Side-chain replacements in a nanobody against a DUF1330 protein

The target was a DUF1330 domain-containing protein from Actinomycetota. The site on it was mainly a helical surface of mixed nonpolar and charged residues, together with a few strand positions.

Target sequence: MPEPQKPLHLCCLLWAHDDTADALTRYEDTVLDLLAEHGGAVVSRVIGAGHDGTPHEVQILSMADRDALDAYLADPRRVALADERDRTIARTDVFEVDIRTGGTSSL

Starting nanobody (VHH) sequence: EVQLVESGGGVVQPGGSLRLSCAASGSLSDIFLLYWYRQAAGIERELIATISSNGSIYYVDSVKGRFTISRDNSENTMYLQMNSLRAEDTGLYYCAADLLSDPWGPSYWGQGTLVTVSS

Computed backbone of the complex, before any changes:
């Protein structure tokens, strides 16, 4: 029997420019809706005030594999919003994580 | 660092054709997405087409069916074939790229090549 492939879990940290936090959230609302079409999901999404250098959003994402992530990143609907992304998001850090919830992986 | 150089712009009659080239200084194998943008005078630059490292292609509706993007990794060059040109296609055409290592939006831009569609 084939073993299930372990999904790719990502932590995304997002910082807005001055006064663009609401626009950042709206941009992310739009592009994160595309994940399901690429075999991905938002595991958790939290929105903070961005005080003292903390990110405005922290997102835990699940993707089937790296090819699925690349397809999402190259989705024309996401790519078409590149200028809006640059206007609203000052910094993005993305890195792979393992999810721990006291036992079994949540995705 | 990647350097991008566009060529192939010029003056053409409505209904005519042009082929633009975007030559990269580095290997295209390091690039995640290649982009064509255009900018008419007084207007914000607009995305018109992309091609990914795996060959996935996007066009905006206004050029779909008229423009064809392609890439030739052995020549380190991307192309935009533009057919059935219209006056509204006039503008400065830029290529842009992002890297596989940083695929979150275009980081490298060419200087642009001018396309003028007029009678």
């Amino acid at each position: 029997m084939p073993e299930p492939q372990k999904p790719l879990h990502l932590c995304c940290l997002l910082w807005a420019h001055d006064d663009t936090a609401d626009a950042l959230t709206r941009y992310e609302d739009t592009v994160l809706d595309l994940l399901a079409e690429h075999g991905g999901a938002v595991v958790s999404r939290v929105i903070g005030a961005g005080h003292d250098g903390t990110p405005h959003e922290v997102q835990i994402l699940s993707m089937a594999d790296r090819d699925a992530l690349d397809a999402y990143l190259a989705d024309p609907r996401r790519v078409a919003l590149a200028d809006e992304r640059d206007r609203t998001i000052a910094r993005t850090d993305v890195f792979e994580v393992d999810i721990r919830t006291g036992g079994t992986s949540s995705l | 660092e990647v350097q991008l150089v566009e060529s192939g712009g010029g003056v053409v009659q409505p209904g005519g054709s042009l082929r633009l080239s975007c030559a990269a200084s580095g290997s295209l194998s390091d690039i995640f997405l290649l982009y064509w943008y255009r900018q008419a005078a007084g207007i914000e630059r607009e995305l018109i087409a992309t091609i990914s490292s795996n060959g996935s292609i996007y066009y905006v509706d206004s050029v779909k069916g008229r423009f064809t993007i392609s890439r030739d990794n052995s020549e380190n060059t991307m192309y935009l074939q533009m057919n059935s040109l219209r006056a509204e296609d006039t503008g400065l055409y830029y290529c842009a790229a992002d890297l596989l290592s940083d695929p979150w939006g275009p980081s490298y831009w060419g200087q642009g090549t001018l396309v003028t569609v007029s009678s």

All structures and effects on binding described here were computed rather than measured, and may be mistaken. Residues are numbered sequentially along each chain, without an antibody numbering scheme.

In the starting model, the nanobody's CDR1 residue Phe32 lay against target Asp70, Leu73 and Ala74. From CDR3, Pro103 and Trp104 also met target Leu73, with the tryptophan reaching on to Val94. Tyr58 in CDR2 rested on target Pro76, and framework Leu47 on target Val79. Each round modified the best design so far, called the template.

Round 1 made the CDR1 replacement Phe32Met, which was predicted to diminish binding. The phenyl ring had covered target Asp70, Leu73 and Ala74, whereas the methionine variant could not be placed reliably. A slender, flexible side chain may have fitted that helical face less well, despite being nonpolar.

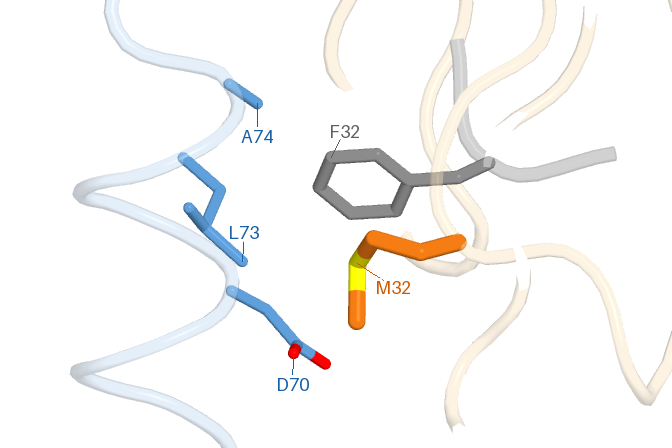
Phe32Met with target Asp70, Leu73 and Ala74; in the close-ups the old side chain is gray, the new one orange and target residues blue. These views use one predicted model apiece and draw its polar contacts as dashes; a bond that most other predictions lack is treated as absent in the text.

In round 2, Ser29Asp, also in CDR1, was predicted to be neutral. Neither side chain kept a lasting contact with the target, so the added charge had no evident partner. The starting design remained the template.

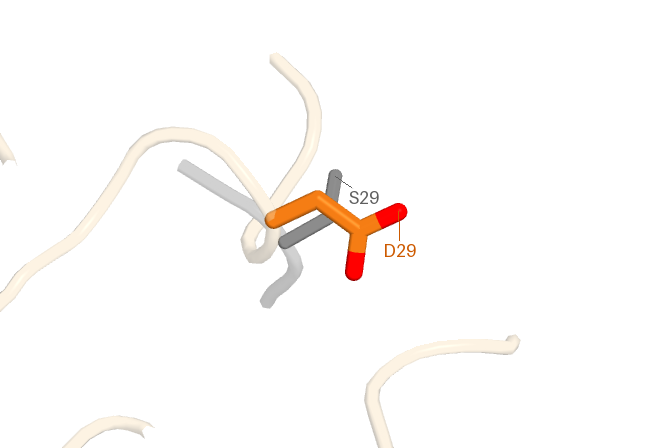
Ser29Asp, with no target residue near enough to draw.

Round 3 combined Tyr58Thr + Trp104Arg and was predicted to be strongly deleterious. It removed the aromatic groups that had met target Pro76 on the CDR2 side and target Leu73 and Val94 on the CDR3 side, and no dependable model of the complex emerged. Lost nonpolar contact was a likely cause, although the two replacements could not be judged separately.

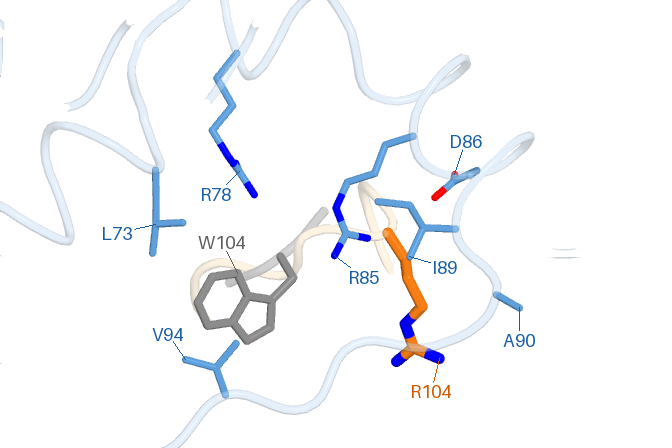
Trp104Arg, laid onto the earlier design's pose, with target Leu73, Arg78, Arg85, Asp86, Ile89, Ala90 and Val94.

Leu33Ile + Pro103Phe, in round 4, was predicted to diminish binding. Leu33 in CDR1 had only grazed target Leu73, Ala74 and Val79, while Pro103 had sat against target Leu73. The variant's position on the target was uncertain. Exchanging a rigid proline for a bulky aromatic residue might have reshaped CDR3, but the branched isoleucine could also have contributed.

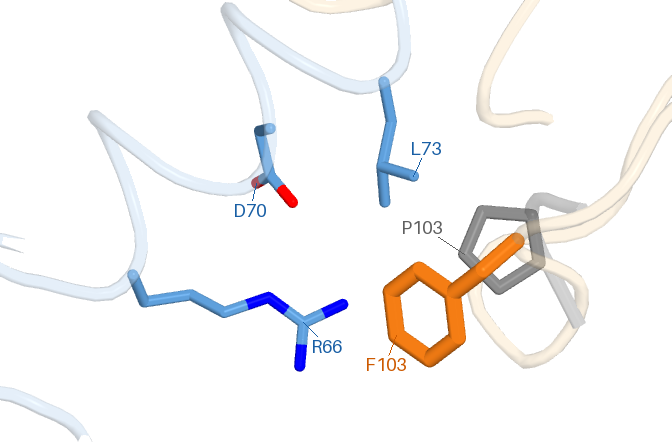
Pro103Phe, laid onto the earlier design's pose, with target Arg66, Asp70 and Leu73.

Round 5 introduced Ser29Asp + Ser107Arg, a pair predicted to boost binding. Position 29 still stayed clear of the target, but in CDR3 the long arginine just reached target Ala82, where serine had made no steady contact. Since Ser29Asp alone had been neutral, Arg107 was the likelier source of the gain, though so light a touch hardly explained it. Both replacements entered the template.

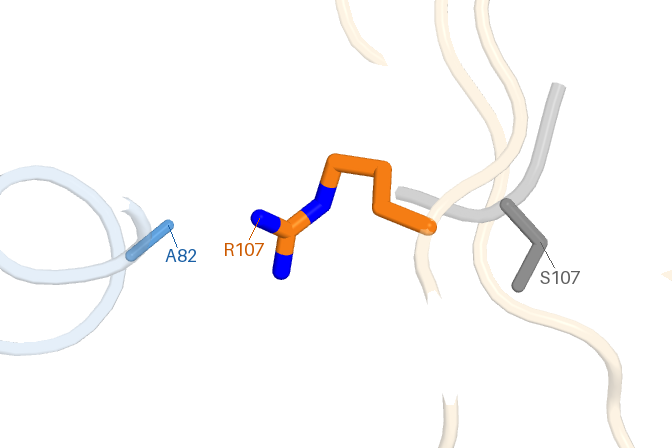
Ser107Arg with target Ala82.

For Phe32Leu + Trp104Leu in round 6, the predicted effect was neutral. Leu32 kept the phenylalanine's contacts with target Asp70 and Leu73. In this template Trp104 had touched target Leu69, Leu73, Thr92 and Val94 and made a backbone hydrogen bond to target Arg85; Leu104 retained only Leu73 and Val94.

Adjustments elsewhere may have compensated. Binder Leu47 and Leu100 gained backbone hydrogen bonds to target Asp83 and Arg66, respectively, and binder Leu33 took over from Tyr35 against target Val79. The template was left as it was.

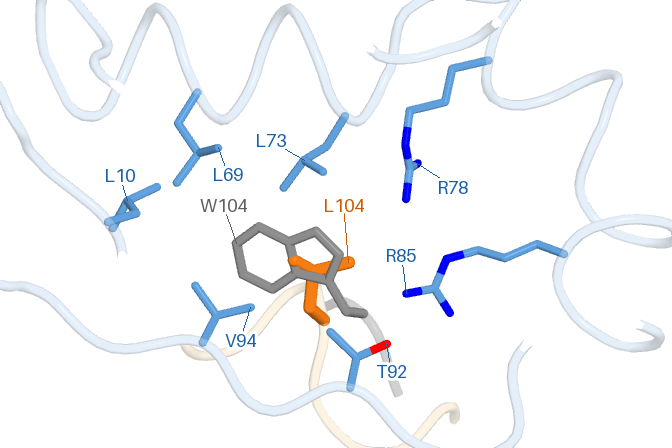
Trp104Leu with target Leu10, Leu69, Leu73, Arg78, Arg85, Thr92 and Val94.

Round 7 tried Asn54His + Trp104Tyr, which was predicted to be deleterious. In CDR2, Asn54 had only brushed target Asp67 and Asp70, and histidine now lay against Asp70 and hydrogen-bonded to it. Tyr104 touched target Leu73, Arg85 and Thr92 but lost Leu69, Val94 and the backbone hydrogen bond. A poorer fit of the smaller, more polar ring plausibly outweighed the new CDR2 contact, though neither replacement was tested alone.

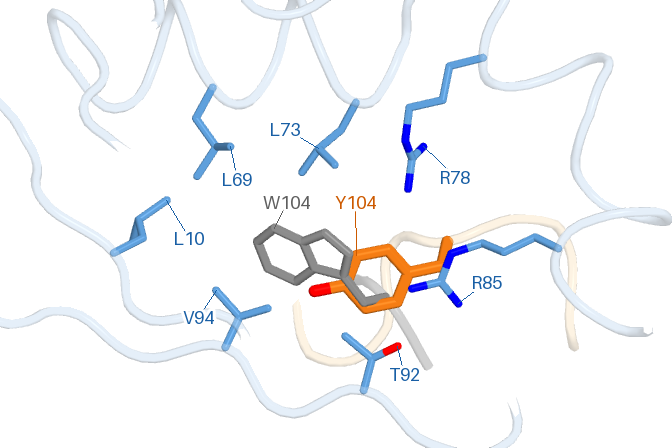
Trp104Tyr with target Leu10, Leu69, Leu73, Arg78, Arg85, Thr92 and Val94.

In round 8, Phe32Asp + Tyr58Leu was predicted to diminish binding sharply. The two rings had rested on target Asp70 and Leu73 and on target Pro76, respectively, and without them the nanobody found no well-defined placement. A carboxylate beside target Asp70 would be expected to repel it, but the loss of the tyrosine may have mattered too.

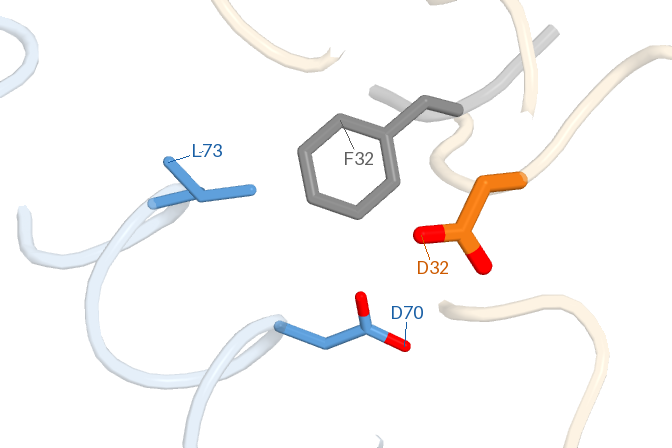
Phe32Asp with target Asp70 and Leu73.

Phe32Arg alone, in round 9, was predicted to be strongly deleterious. Arginine could in principle have paired with target Asp70, yet the complex could not be modelled with confidence. This suggested that nonpolar cover of target Leu73, which phenylalanine and leucine had both supplied, mattered more here than a complementary charge.

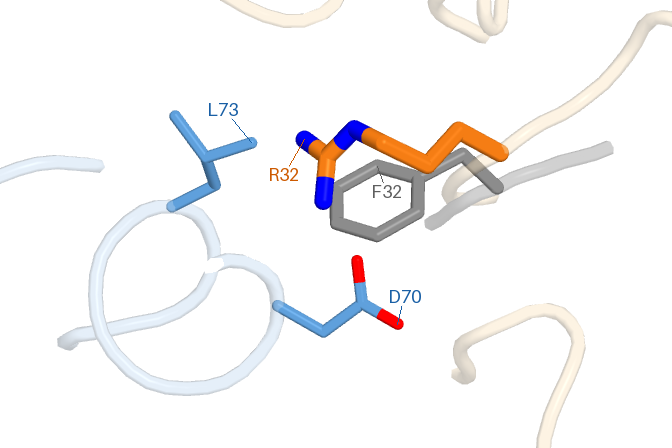
Phe32Arg with target Asp70 and Leu73.

Round 10 changed two CDR1 neighbours with Phe32Ser + Leu33Met, and predicted binding was greatly diminished. Phe32 had contacted target Asp70 and Leu73, and Leu33 target Ala74. The variant gave no trustworthy arrangement to compare. Serine was probably too small and polar to stand in for the ring, while the methionine's share remained unknown.

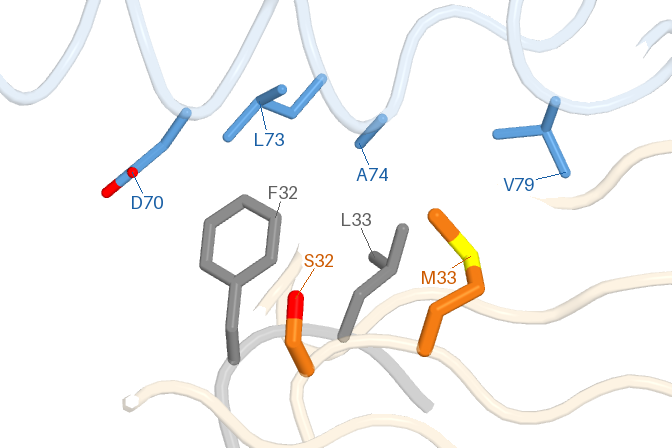
Phe32Ser + Leu33Met with target Asp70, Leu73, Ala74 and Val79.

In round 11, the CDR1 replacement Leu28Ile was predicted to be beneficial. Neither isomer held a contact with the target, so the effect was presumably indirect, perhaps through the way the loop settled. Elsewhere, binder Leu33 and Tyr35 gained contacts with target Val79 and Ala82, respectively, and binder Asp98 formed a salt bridge with target Arg85. Ile28 was carried forward.

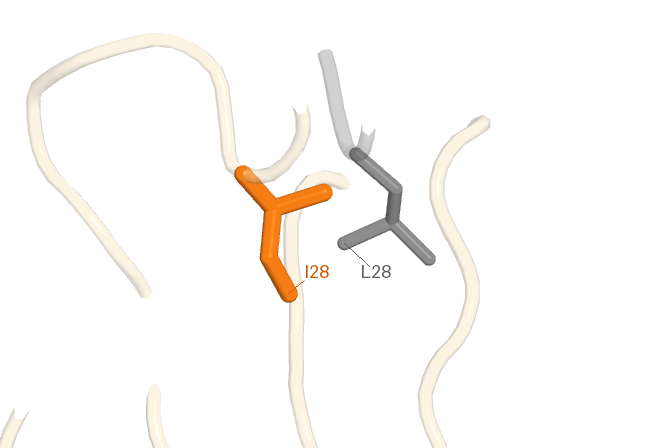
Leu28Ile, with no target residue near enough to draw.

Round 12 made the reversion Arg107Ser, which was predicted to diminish binding greatly. By now Arg107 lay against target Ala82, hydrogen-bonded to its backbone and formed salt bridges with target Asp83 and Asp86, although it also came close to the like charge of target Arg85. Serine kept none of this.

The nanobody shifted, losing the contacts of its Leu33, Tyr35 and Tyr37 with target Val79, Ala82 and Asp83, respectively. Binder Tyr58 picked up target Val79 and binder Leu100 a backbone hydrogen bond to target Arg66, apparently too little to replace the charged anchor.

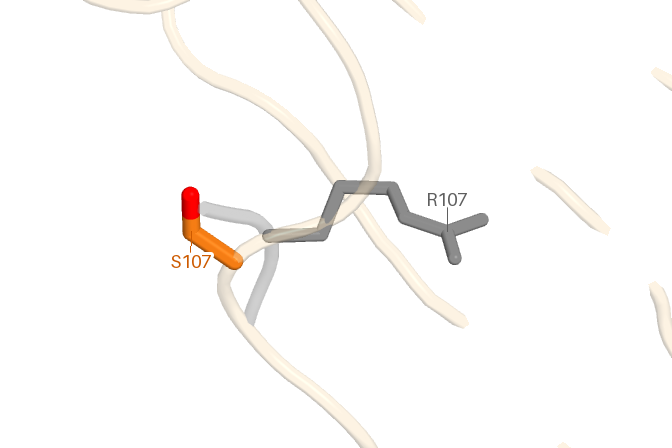
Arg107Ser, with the old binder laid onto the new pose and no target residue near enough to draw.

The CDR3 pair Asp98Ile + Leu100Arg, in round 13, was predicted to boost binding. Ile98 gave up the salt bridge to target Arg85 and had no steady partner, while Arg100 bridged to target Asp70, where leucine had made no lasting contact. Binder Leu33 gained target Ala74, and binder Tyr35 and Tyr37 lost their contacts with target Ala82 and Asp83. The close approach of binder Arg107 to target Arg85 also disappeared.

The new salt bridge and the eased repulsion could account for the gain, but the credit belonged to the pair, and both joined the template.

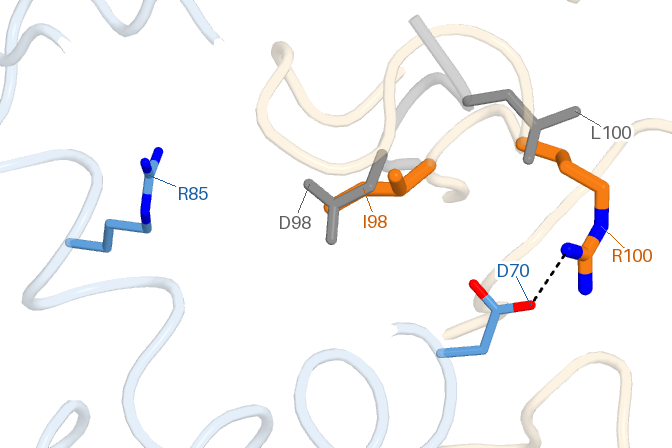
Asp98Ile + Leu100Arg with target Asp70 and Arg85.

Round 14 tested Arg107Leu, and the prediction was strongly deleterious. Leucine still touched target Ala82 but could make neither the hydrogen bond to its backbone nor the salt bridges to target Asp83 and Asp86. A new hydrogen bond from binder Tyr37 to the backbone of target Val79 did not make up the difference. Polar interactions seemed to count for more than bulk at this position.

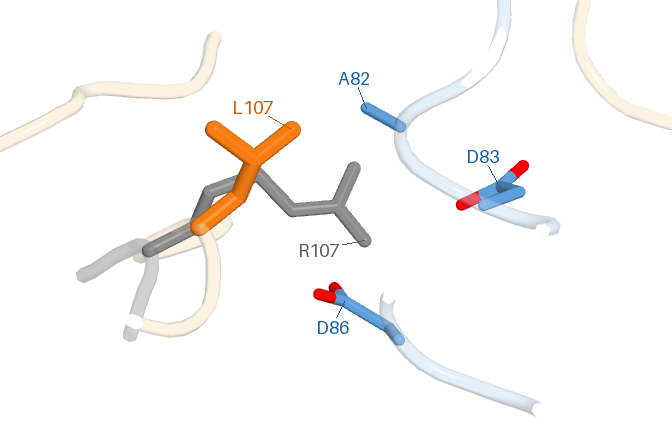
Arg107Leu with target Ala82, Asp83 and Asp86.

With Phe32Arg + Arg100Thr in round 15, binding was predicted to diminish steeply. Thr100 lost the salt bridge to target Asp70, and Arg32 took it over, also lying against that residue and hydrogen-bonding to its backbone. However, the phenylalanine's contacts with target Leu73 and Ala74 were gone. Taken with round 9, this implied that pairing with target Asp70 was not worth the loss of nonpolar contact at binder position 32.

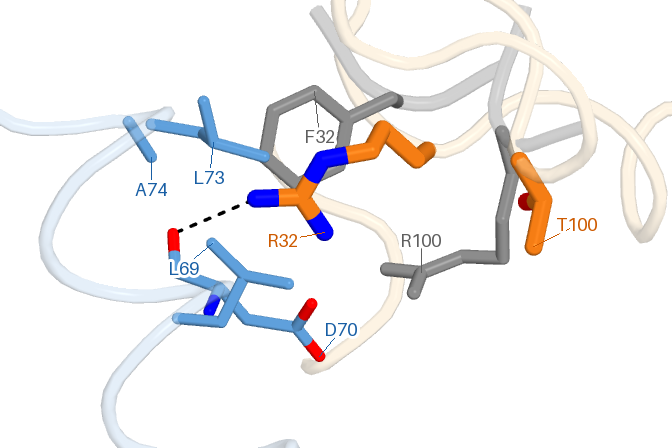
Phe32Arg + Arg100Thr with target Leu69, Asp70, Leu73 and Ala74.

Round 16 brought Leu33Phe + Trp104Met, predicted to be highly deleterious. Phe33 kept target Ala74 and added Val79. Met104 retained target Leu73, Thr92, Val94 and the backbone hydrogen bond to Arg85, exchanging Leu10 and Leu69 for Cys12. These modest differences did not explain so large an effect. Methionine may have filled the space less snugly than the rigid indole, or the larger residue at 33 may have strained CDR1.

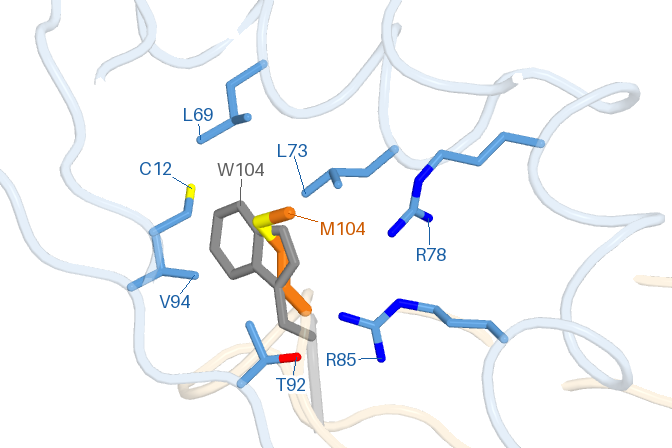
Trp104Met with target Cys12, Leu69, Leu73, Arg78, Arg85, Thr92 and Val94.

The reversion Asp29Ser, in round 17, was predicted to be neutral. As in round 2, neither residue engaged the target, and the template kept Asp29.

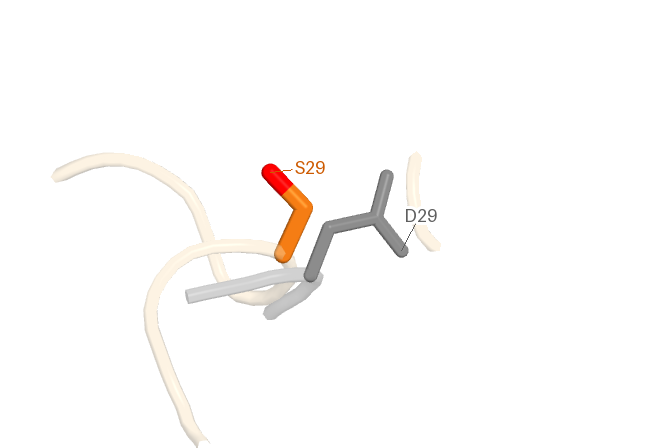
Asp29Ser, with no target residue near enough to draw.

Round 18 reversed a charge with Arg107Asp, which was predicted to be beneficial. The arginine's interactions with target Ala82, Asp83 and Asp86 gave way to a salt bridge between Asp107 and target Arg85. Framework Tyr37 of the binder also settled against target Ala80 and gained hydrogen bonds to the backbones of target Val79 and Ala80.

Because this stretch of helix offered both charges, arginine and aspartate could each find a partner, which would explain why serine and leucine had fared poorly. The shorter aspartate may also have let the framework approach more closely. It was kept.

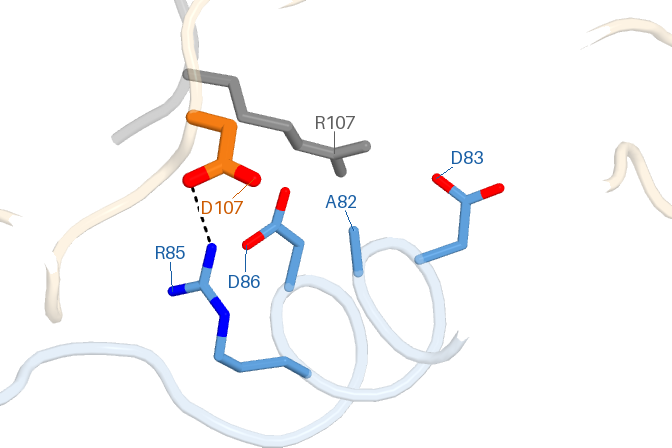
Arg107Asp with target Ala82, Asp83, Arg85 and Asp86.

That variant was the best design overall. It differed from the start by Leu28Ile + Ser29Asp + Asp98Ile + Leu100Arg + Ser107Asp, was predicted to bind far better, and had a confidently modelled interface.

Final nanobody sequence: EVQLVESGGGVVQPGGSLRLSCAASGSIDDIFLLYWYRQAAGIERELIATISSNGSIYYVDSVKGRFTISRDNSENTMYLQMNSLRAEDTGLYYCAAILRSDPWGPDYWGQGTLVTVSS

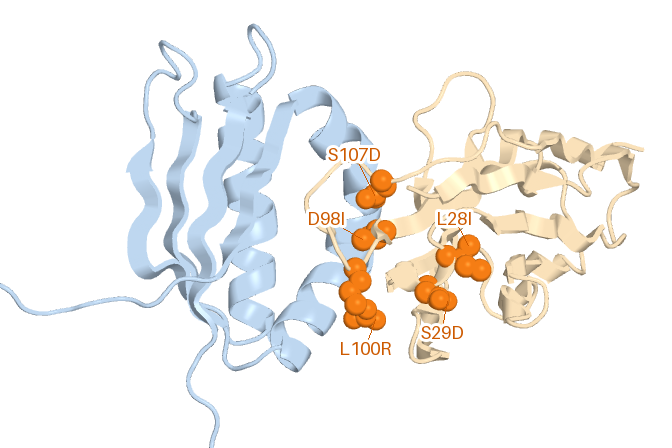
The whole final complex, with the target pale blue, the binder pale orange and the side chains that differ from the start as orange spheres.

Taken together, the predictions favored a nonpolar centre around target Leu73, built from binder Phe32, Pro103 and Trp104, with the indole extending to target Leu10, Leu69, Thr92 and Val94. Beside it, binder Leu33, Tyr35, Leu47 and Tyr58 covered the surface formed by target Ala74, Pro76, Val79 and Ala80, and binder Tyr37 hydrogen-bonded to the helix backbone. Around that centre they favored paired charges: binder Arg100 with target Asp70, framework Arg45 with target Asp83, and binder Asp107 with target Arg85. Aspartate at 107 was tried only after Asp98 had been removed, so its advantage may depend on that setting. Away from the contact surface, isoleucine was preferred to leucine at binder position 28, while 29 accepted serine or aspartate.

On the binder, the predictions argued against charged or small polar residues at 32, less strongly against methionine there, and against uncharged residues at 107. Variants that replaced Leu33, Tyr58, Pro103 or Trp104 also lost ground, always as part of a pair, except that leucines at both 32 and 104 were tolerated without gain. The favored course was to keep the aromatic centre intact and give the charged residues around it opposite charges to pair with.